# Changing a minibinder against a thioredoxin family protein

The target was a thioredoxin family protein from Bacillales.

Target sequence: MKVEVITSGIEGCPSCKRSVELVKSVLREFSDTEFGEINALEEIDRIQDLGFVSAGAVVIDGKVEFSSTPKEKALRKKLEKLRIRI

Starting minibinder: GGPYYDISYDKDTKTLIVDKSSDGKSKKEVLEELKKSGIAKALIKILEKLIKKYPKYKDRIRVRVEKRGNIWKVLVLAPDGNILYGFEVEVPQ

The two are predicted to dock like this:
């Protein structure tokens, strides 16, 4: 399961920082997970395919699961749900 | 809603041109905000990639920026109004 944060490529983006920190922290509790970032300035085609997103959005296995910075409890519940669905 | 700015791009000089400001700010003020926030540099990077991807539009691609506090919504538009690229970003104060 790959969990990616959309980042803006703009220095000091608070939503980017919050989402990256939160996702990294929560993923420590989950085995068989990968963390990544999608830079909106570099991956233009991928952002176009995902549709309109906010920096700080969370993409899980290629799908936008949170359109902005998630709350910790919501992220944890989503990961538990997706891990059970094999 | 909130303030918006219409922006065009001169690909030969790599400059952003503010065409309209909905909130009474001068074109110079809007341009300085775009530079200070990092949006201007990001827009130029995006526009260079999109001009290469859609060469038939050349420099007729347009930008709409909508601002709500420190949240900036950026829309890059084809001449017919179709959205080529869009994102929303929080910029630090």
């Amino acid at each position: 399961m790959k969990v990616e944060v959309i980042t803006s490529g703009i220095e000091g983006c608070p939503s980017c920082k919050r989402s990256v920190e939160l996702v990294k922290s929560v993923l420590r509790e989950f085995s068989d997970t990968e963390f990544g970032e999608i830079n909106a300035l570099e991956e233009i085609d991928r952002i176009q395919d995902l549709g309109f997103v906010s920096a700080g959005a969370v993409v899980i296995d290629g799908k936008v699961e949170f359109s902005s910075t998630p709350k910790e409890k919501a992220l944890r519940k989503k990961l538990e749900k997706l891990r059970i669905r094999i | 809603g909130g303030p918006y700015y219409d922006i065009s791009y001169d690909k030969d000089t790599k400059t952003l041109i503010v065409d309209k400001s909905s909130d009474g700010k001068s074109k110079k003020e809007v341009l300085e905000e775009l530079k200070k926030s990092g949006i201007a540099k990001a827009l130029i990077k995006i526009l260079e990639k999109l001009i290469k991807k859609y060469p038939k539009y050349k420099d007729r691609i347009r930008v709409r920026v909508e601002k709500r506090g420190n949240i900036w919504k950026v829309l890059v538009l084809a001449p017919d109004g179709n959205i080529l690229y869009g994102f929303e970003v929080e910029v630090p104060q």

Every structure described here was computed, and every binding outcome is a prediction from those models, not a measurement.

## P79F/Y85L/G86A/P92N

The first mutant combined P79F/Y85L/G86A/P92N. On the binder's fifth strand, Tyr85 hydrogen-bonded to the backbone of target Ala40 and lay against Ile44 and Ile47. Binder Pro92 met target Gly12 and Pro14, while Gly86 grazed the surface and Pro79 had no lasting contact.

Set against the starting design, its predicted binding was far inferior, and it was dropped. Leu85 kept only target Ile47, Ala86 met Phe52, and Asn92 hardly touched anything. Losing tyrosine's reach and hydroxyl may have contributed.

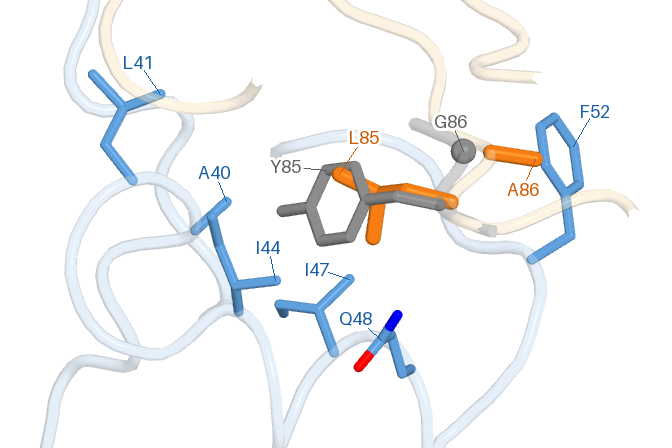
Y85L and G86A near target Ala40, Ile47 and Phe52, with old side chains gray, new ones orange and target residues blue. In every panel, a dashed line is a polar contact in that particular model; the description keeps to bonds found in a majority of the models.

## K49Y/Y85K/E88R

K49Y/Y85K/E88R replaced Tyr85 along with two charged binder residues. Lys49, on the second helix, formed a salt bridge with target Glu42. Glu88 paired its backbone with target Val53 and Ala55, touched Phe52 and hydrogen-bonded to Ser54.

These changes greatly weakened modelled binding and were discarded. No reliable complex emerged, so contacts cannot explain the loss, though a lysine would plausibly sit badly against the target's isoleucines.

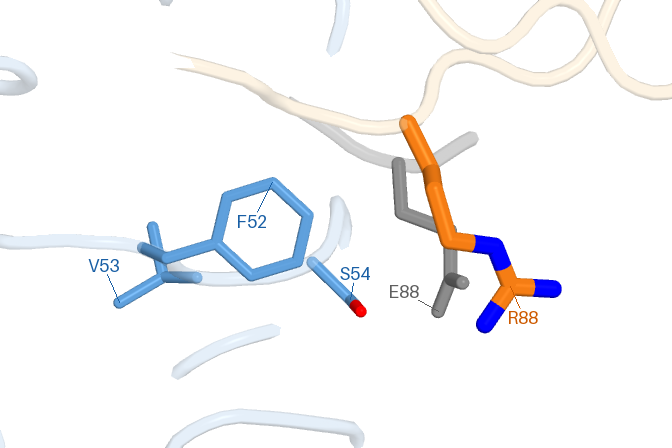
E88R beside target Phe52, Val53 and Ser54.

## Y54H/L75I/L84I/E88T

Next came Y54H/L75I/L84I/E88T. Binder Tyr54 and the backbone of Leu84 hydrogen-bonded to target Gln48, while Leu75 and Glu88 leaned on target Phe52.

Together the changes decreased predicted affinity, so the starting design stayed. His54 lost Gln48, and Thr88 kept the backbone pairing but gave up Phe52 and the Ser54 hydrogen bond. Both isoleucines preserved the old contacts, making positions 54 and 88 the likelier causes.

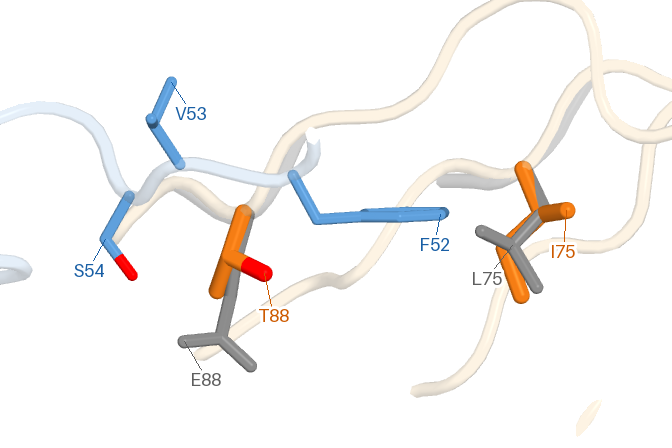
E88T and L75I with target Phe52, Val53 and Ser54.

## S37G/L50I/Y85R/P92T

S37G/L50I/Y85R/P92T altered binder Tyr85 and Pro92 plus two peripheral helix residues: Ser37, which brushed target Ile10, and Leu50, which brushed Ile44 and Gln48.

By the model's reckoning, this was a much weaker binder, and it was set aside. Its position on the target was uncertain. Arginine may have been a poor match for the nonpolar patch that Tyr85 had covered.

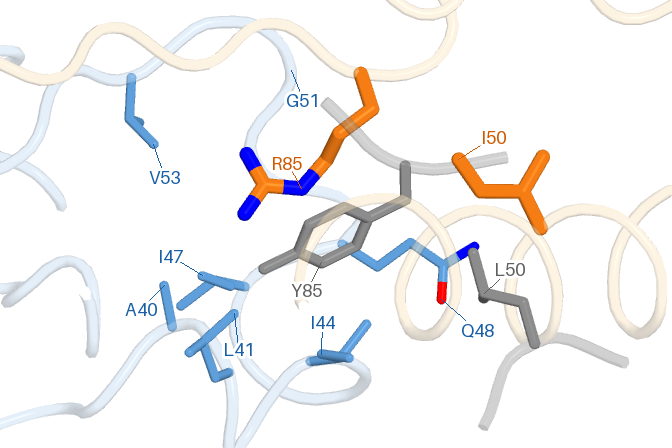
Y85R and L50I near target Ala40, Ile44, Ile47 and Gln48.

## A42M

A42M lengthened a side chain on the binder's second helix, where Ala42 rested against target Ile10 and Leu41.

Predicted affinity improved, and this mutant became the working design. Met42 touched the same residues, while binder Phe87 gained contacts with target Ile6, Ser8 and Ala40. The flexible, nonpolar methionine may have helped directly or by settling that ring against the target.

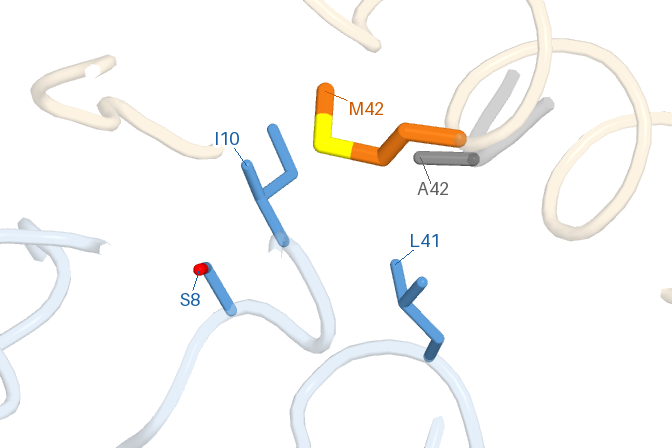
A42M beside target Ser8, Ile10 and Leu41.

## D23N/E90P/P92N

In D23N/E90P/P92N, the best-connected residue replaced was binder Glu90, which touched target Pro14, hydrogen-bonded to Ser15 and formed a salt bridge with Arg18. Pro92 touched target Gly12, and Asp23 had no steady partner.

Against the working design, computed binding was inferior, and the mutant was dropped. Pro90 merely rested on Ser15, and Asn92 met Pro14. Proline cannot supply glutamate's polar interactions and may also have distorted the strand.

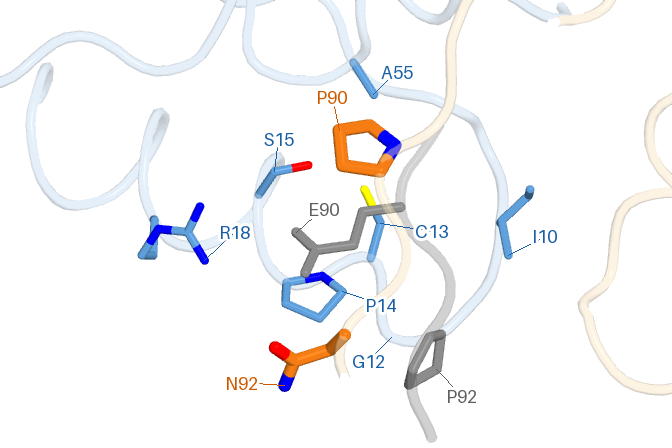
E90P and P92N near target Gly12, Pro14, Ser15 and Arg18.

## L84A/F87V/P92F

L84A/F87V/P92F shrank two strand residues and enlarged the loop residue by target Gly12. Binder Leu84 made a backbone hydrogen bond to target Gln48, and Phe87 spanned target Ile6, Ser8, Ala40 and Val53 through Ala55.

The effect was to weaken predicted binding sharply, and nothing was kept. Val87 reached only Ala40 and Val53, and binder positions 54, 84 and 85 lost their hydrogen bonds, although Phe92 added Pro14. Valine was probably too small to replace the ring.

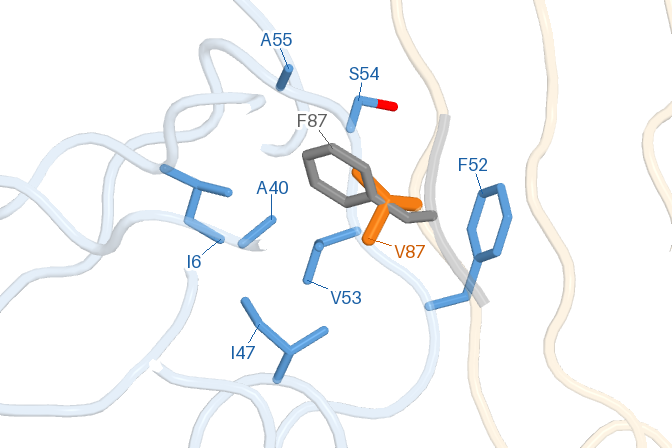
F87V among target Ile6, Ala40, Val53 and Ala55.

## Y85E

Y85E alone put an acid in place of the binder tyrosine that bonded to target Ala40 and covered Ile44 and Ile47.

This change greatly decreased predicted affinity and was rejected. Glu85 traded those contacts for target Gln48, and binder Lys53 lost its salt bridge with target Asp45. The site appears to favor a large ring that both covers nonpolar surface and donates a hydrogen bond.

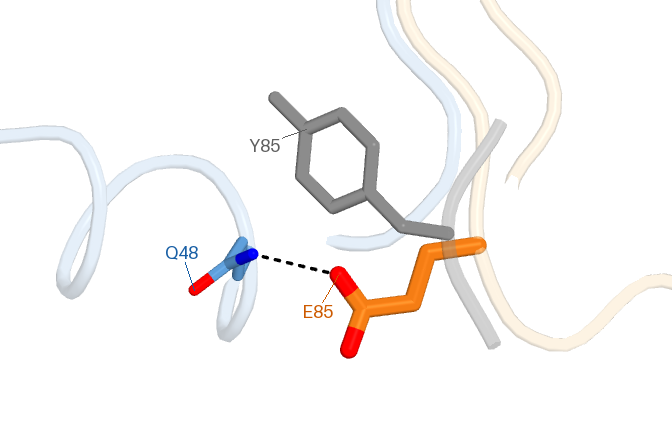
Y85E beside target Gln48, with the old binder laid onto the new pose.

## K53W

K53W replaced the binder's helical Lys53, which paired with target Asp45 and hydrogen-bonded to Gln48.

The model rated it a weaker binder than the working design, which stood. Trp53 lay against Ile44 and Asp45 without either polar bond, and binder Met42 and Ile46 each lost some packing. Added bulk apparently could not make up for the charge pair.

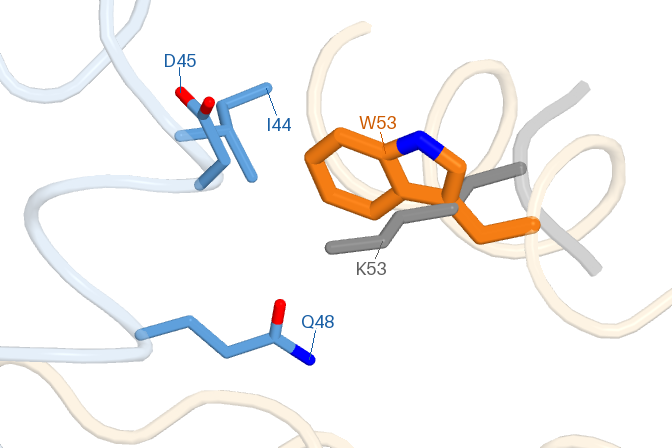
K53W with target Ile44, Asp45 and Gln48.

## G38F/K73W/E88V/P92Y

G38F/K73W/E88V/P92Y brought in three aromatics and a valine. Binder Gly38 had skimmed target Ile10, Lys73 and Glu88 had touched Phe52, and Pro92 had met Gly12.

Expected affinity was much reduced, and the mutant was abandoned. Trp73 kept Phe52, Tyr92 moved to Pro14, and Phe38 made only glancing contact. Val88 kept its backbone pairing but lost the Ser54 hydrogen bond, and binder Glu90 lost its bond to the target's Ser15 backbone. These modest shifts do not fully explain so large a drop.

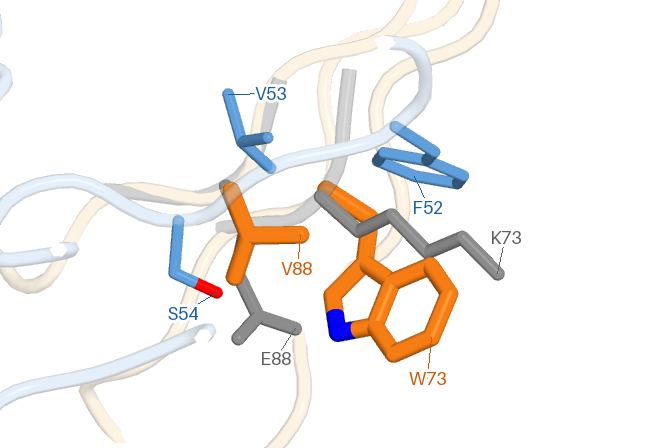
E88V and K73W beside target Phe52, Val53 and Ser54.

## K53L/F87I/V89R/P92L

K53L/F87I/V89R/P92L changed the binder's salt-bridging Lys53, broadly packed Phe87 and loop Pro92, along with Val89, which sat against target Ser8, Ile10 and Ala55.

Compared with the working design, modelled binding was far inferior, so none carried forward. Leu53 met target Leu41 instead of Asp45, Ile87 kept only Ser8, Arg89 just grazed Gly12, and Leu92 had no stable contact. Lost strand packing and the broken salt bridge probably both mattered.

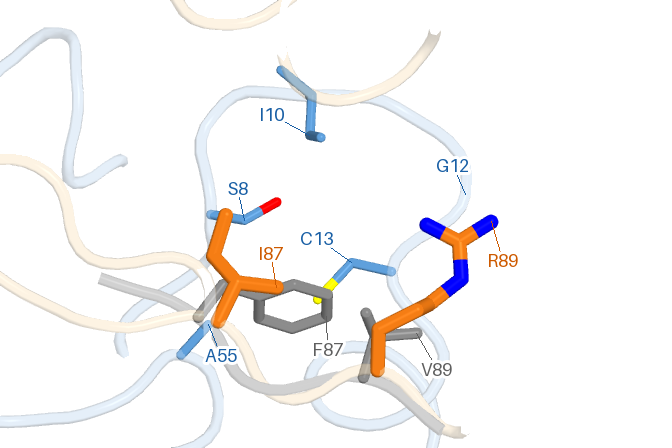
F87I and V89R near target Ser8, Ile10 and Ala55, with the old binder laid onto the new pose.

## K53R/Y85V/G86R

K53R/Y85V/G86R revisited binder Lys53, the partner of target Asp45, and Tyr85, the partner of Ala40. Neighboring Gly86 had only brushed the target around Phe52.

The changes weakened predicted binding and were not retained. Arg53 kept the Gln48 hydrogen bond but not the salt bridge, Val85 touched Ile44 and Gln48 without bonding to Ala40, and Arg86 met Phe52. Positive charge alone may not suffice at binder position 53.

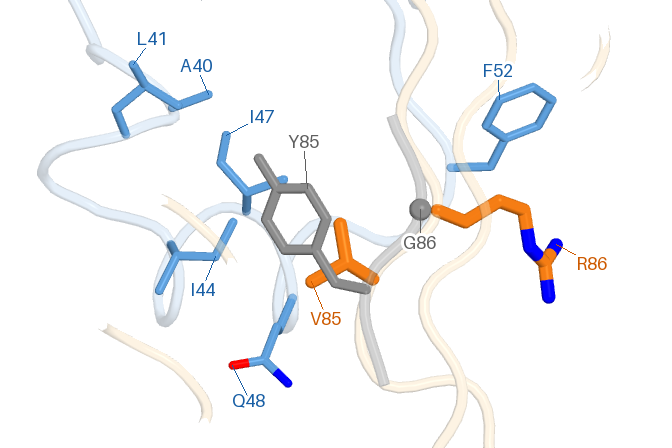
Y85V and G86R near target Ala40, Ile44, Gln48 and Phe52.

## E90F

E90F changed only the binder glutamate that engaged target Pro14, Ser15 and Arg18.

It decreased computed affinity, so Glu90 stayed. Phe90 still touched Pro14 but lost the Ser15 hydrogen bonds and the Arg18 salt bridge. As with proline, the likely cost was removing a carboxylate that suited this polar end of a target helix.

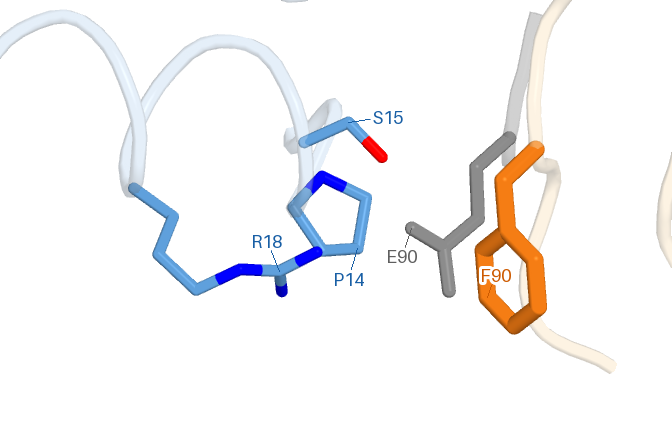
E90F beside target Pro14, Ser15 and Arg18.

## K73R

K73R exchanged one positive residue for another on the binder's fourth strand, where Lys73 lay against target Phe52.

In the model, this mutant bound about as well as the working design, which was kept. Arg73 also lay against Phe52, suggesting that either long side chain could provide that contact.

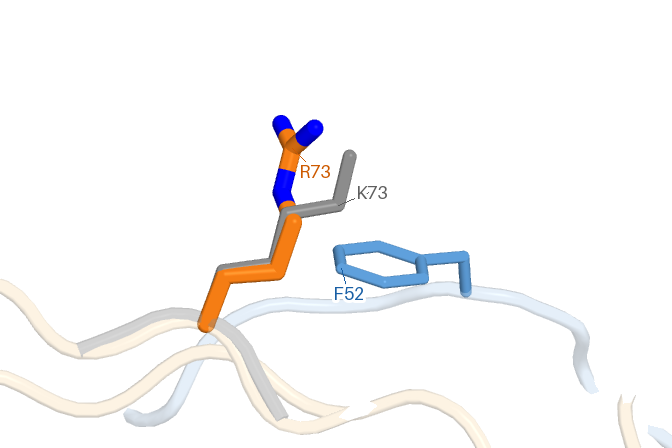
K73R next to target Phe52.

## K45I/E88Q/P92A

K45I/E88Q/P92A involved the binder's helix, strand and tail. Lys45 had scarcely reached target Leu41, Glu88 had run alongside Phe52 through Ala55, and Pro92 had touched Gly12.

Predicted affinity rose, making this the new working design. Ile45 packed against Leu41, Ala92 met Pro14, and Gln88 kept the backbone pairing and the packing with Phe52 and Ser54, though not the Ser54 hydrogen bond. A nonpolar partner for Leu41 plausibly helped, but no change was tested alone.

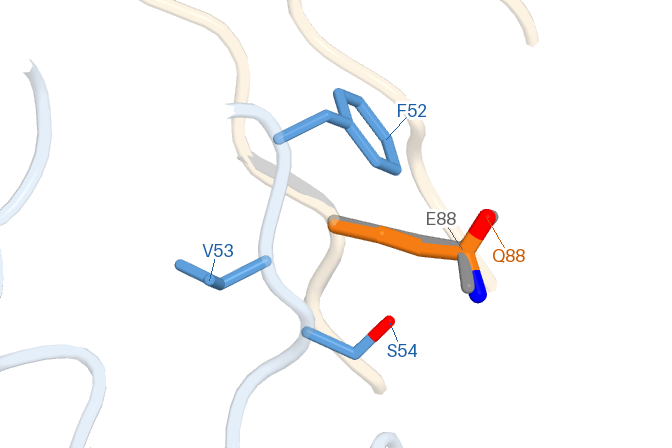
E88Q with target Phe52, Val53 and Ser54.

## M42A/V74I/F87Y/V91T

M42A/V74I/F87Y/V91T restored alanine beside target Ile10 and Leu41 and added a hydroxyl to the binder's widely packed Phe87. Binder Val74 and Val91 had only skimmed target Phe52 and Pro14, respectively.

Set against the working design, predicted binding was superior, and all four changes carried forward. Tyr87 packed more narrowly, against target Ser8 and Ala40, but hydrogen-bonded to the Ser8 backbone. The other changed positions kept their contacts, so that bond is an attractive, if unproven, explanation. Methionine was evidently dispensable in this setting.

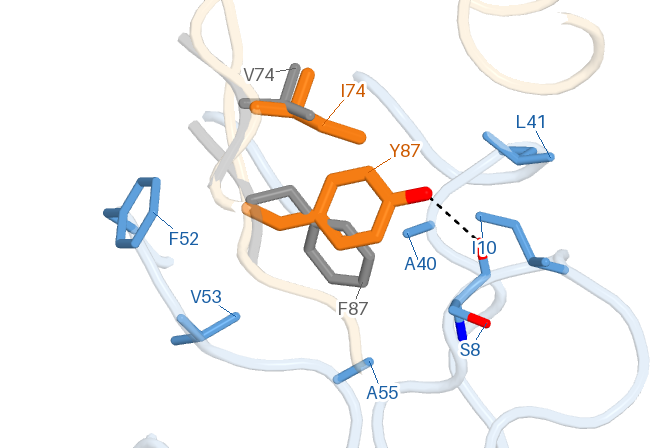
F87Y and V74I near target Ser8, Ala40 and Phe52.

## I45T/Y85R/E90R

I45T/Y85R/E90R replaced binder Ile45, which touched target Leu41; Tyr85, which covered Ile44, Ile47 and Gln48; and Glu90, which paired with Arg18.

The changes severely weakened modelled binding and were discarded. There was no trustworthy complex to inspect, but Arg90 could have repelled target Arg18, and Arg85 again brought charge to a largely nonpolar site.

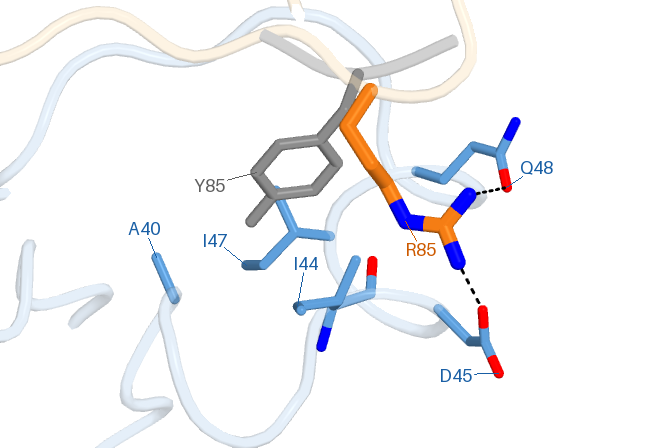
Y85R near target Ala40, Ile44, Ile47 and Gln48.

## K53H

K53H shortened the binder lysine that reached target Asp45 and Gln48.

The change lowered predicted affinity, and lysine stayed. His53 only grazed Asp45, probably because histidine is shorter and mostly uncharged. Like every other replacement here, it lost the salt bridge.

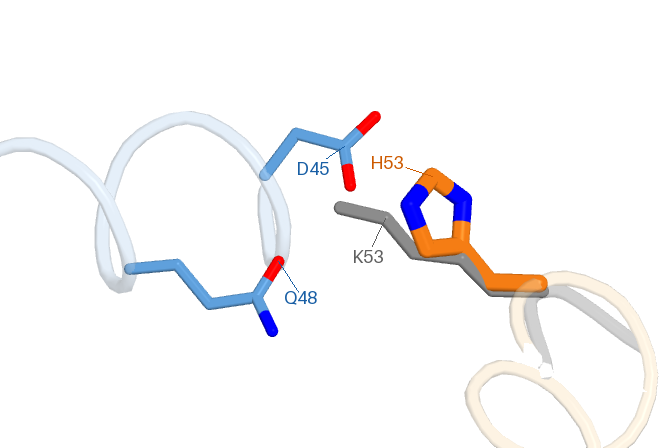
K53H beside target Asp45 and Gln48.

## The final design and what this target wants

The best design overall emerged from M42A/V74I/F87Y/V91T. It differed from the start by K45I/V74I/F87Y/E88Q/V91T/P92A, was predicted to bind far better, and had a confidently modelled interface.

Final sequence: GGPYYDISYDKDTKTLIVDKSSDGKSKKEVLEELKKSGIAKALIIILEKLIKKYPKYKDRIRVRVEKRGNIWKILVLAPDGNILYGYQVETAQ

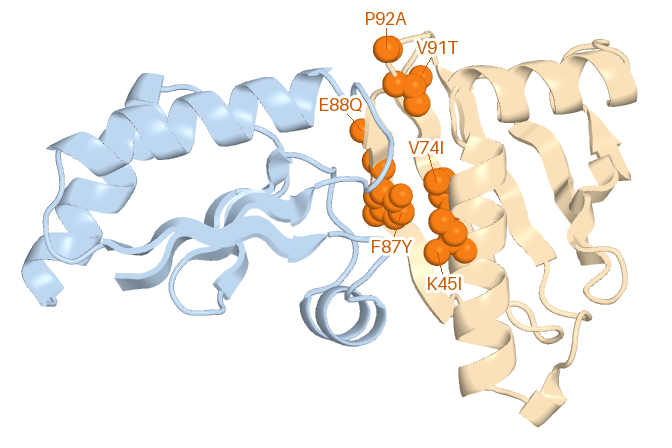
The final complex, with the target pale blue, the binder pale orange and side chains that differ from the start as orange spheres.

The predictions favored an interface built on the binder's fifth strand. Tyrosines at 85 and 87 combined packing with hydrogen bonds to the backbones of target Ala40 and Ser8. Position 88 paired its backbone with target Val53 and Ala55, and the better designs carried glutamine or glutamate there. Binder Val89 supplied compact nonpolar packing near target Ile10, while Glu90 offered an acid to Ser15 and Arg18.

On the binder's second helix, the models favored nonpolar residues at 42, 45 and 46 against target Ile10, Leu41 and Ile44, with lysine at 53 reaching Asp45 and Gln48. Beside target Phe52, binder position 73 accepted lysine or arginine.

The clearest things to avoid, each a predicted loss on its own, were an acid at 85, tryptophan or histidine at 53, and phenylalanine at 90. Combined changes also argued, less directly, against positive or aliphatic residues at 85, smaller side chains at 87, and arginine at 88 through 90.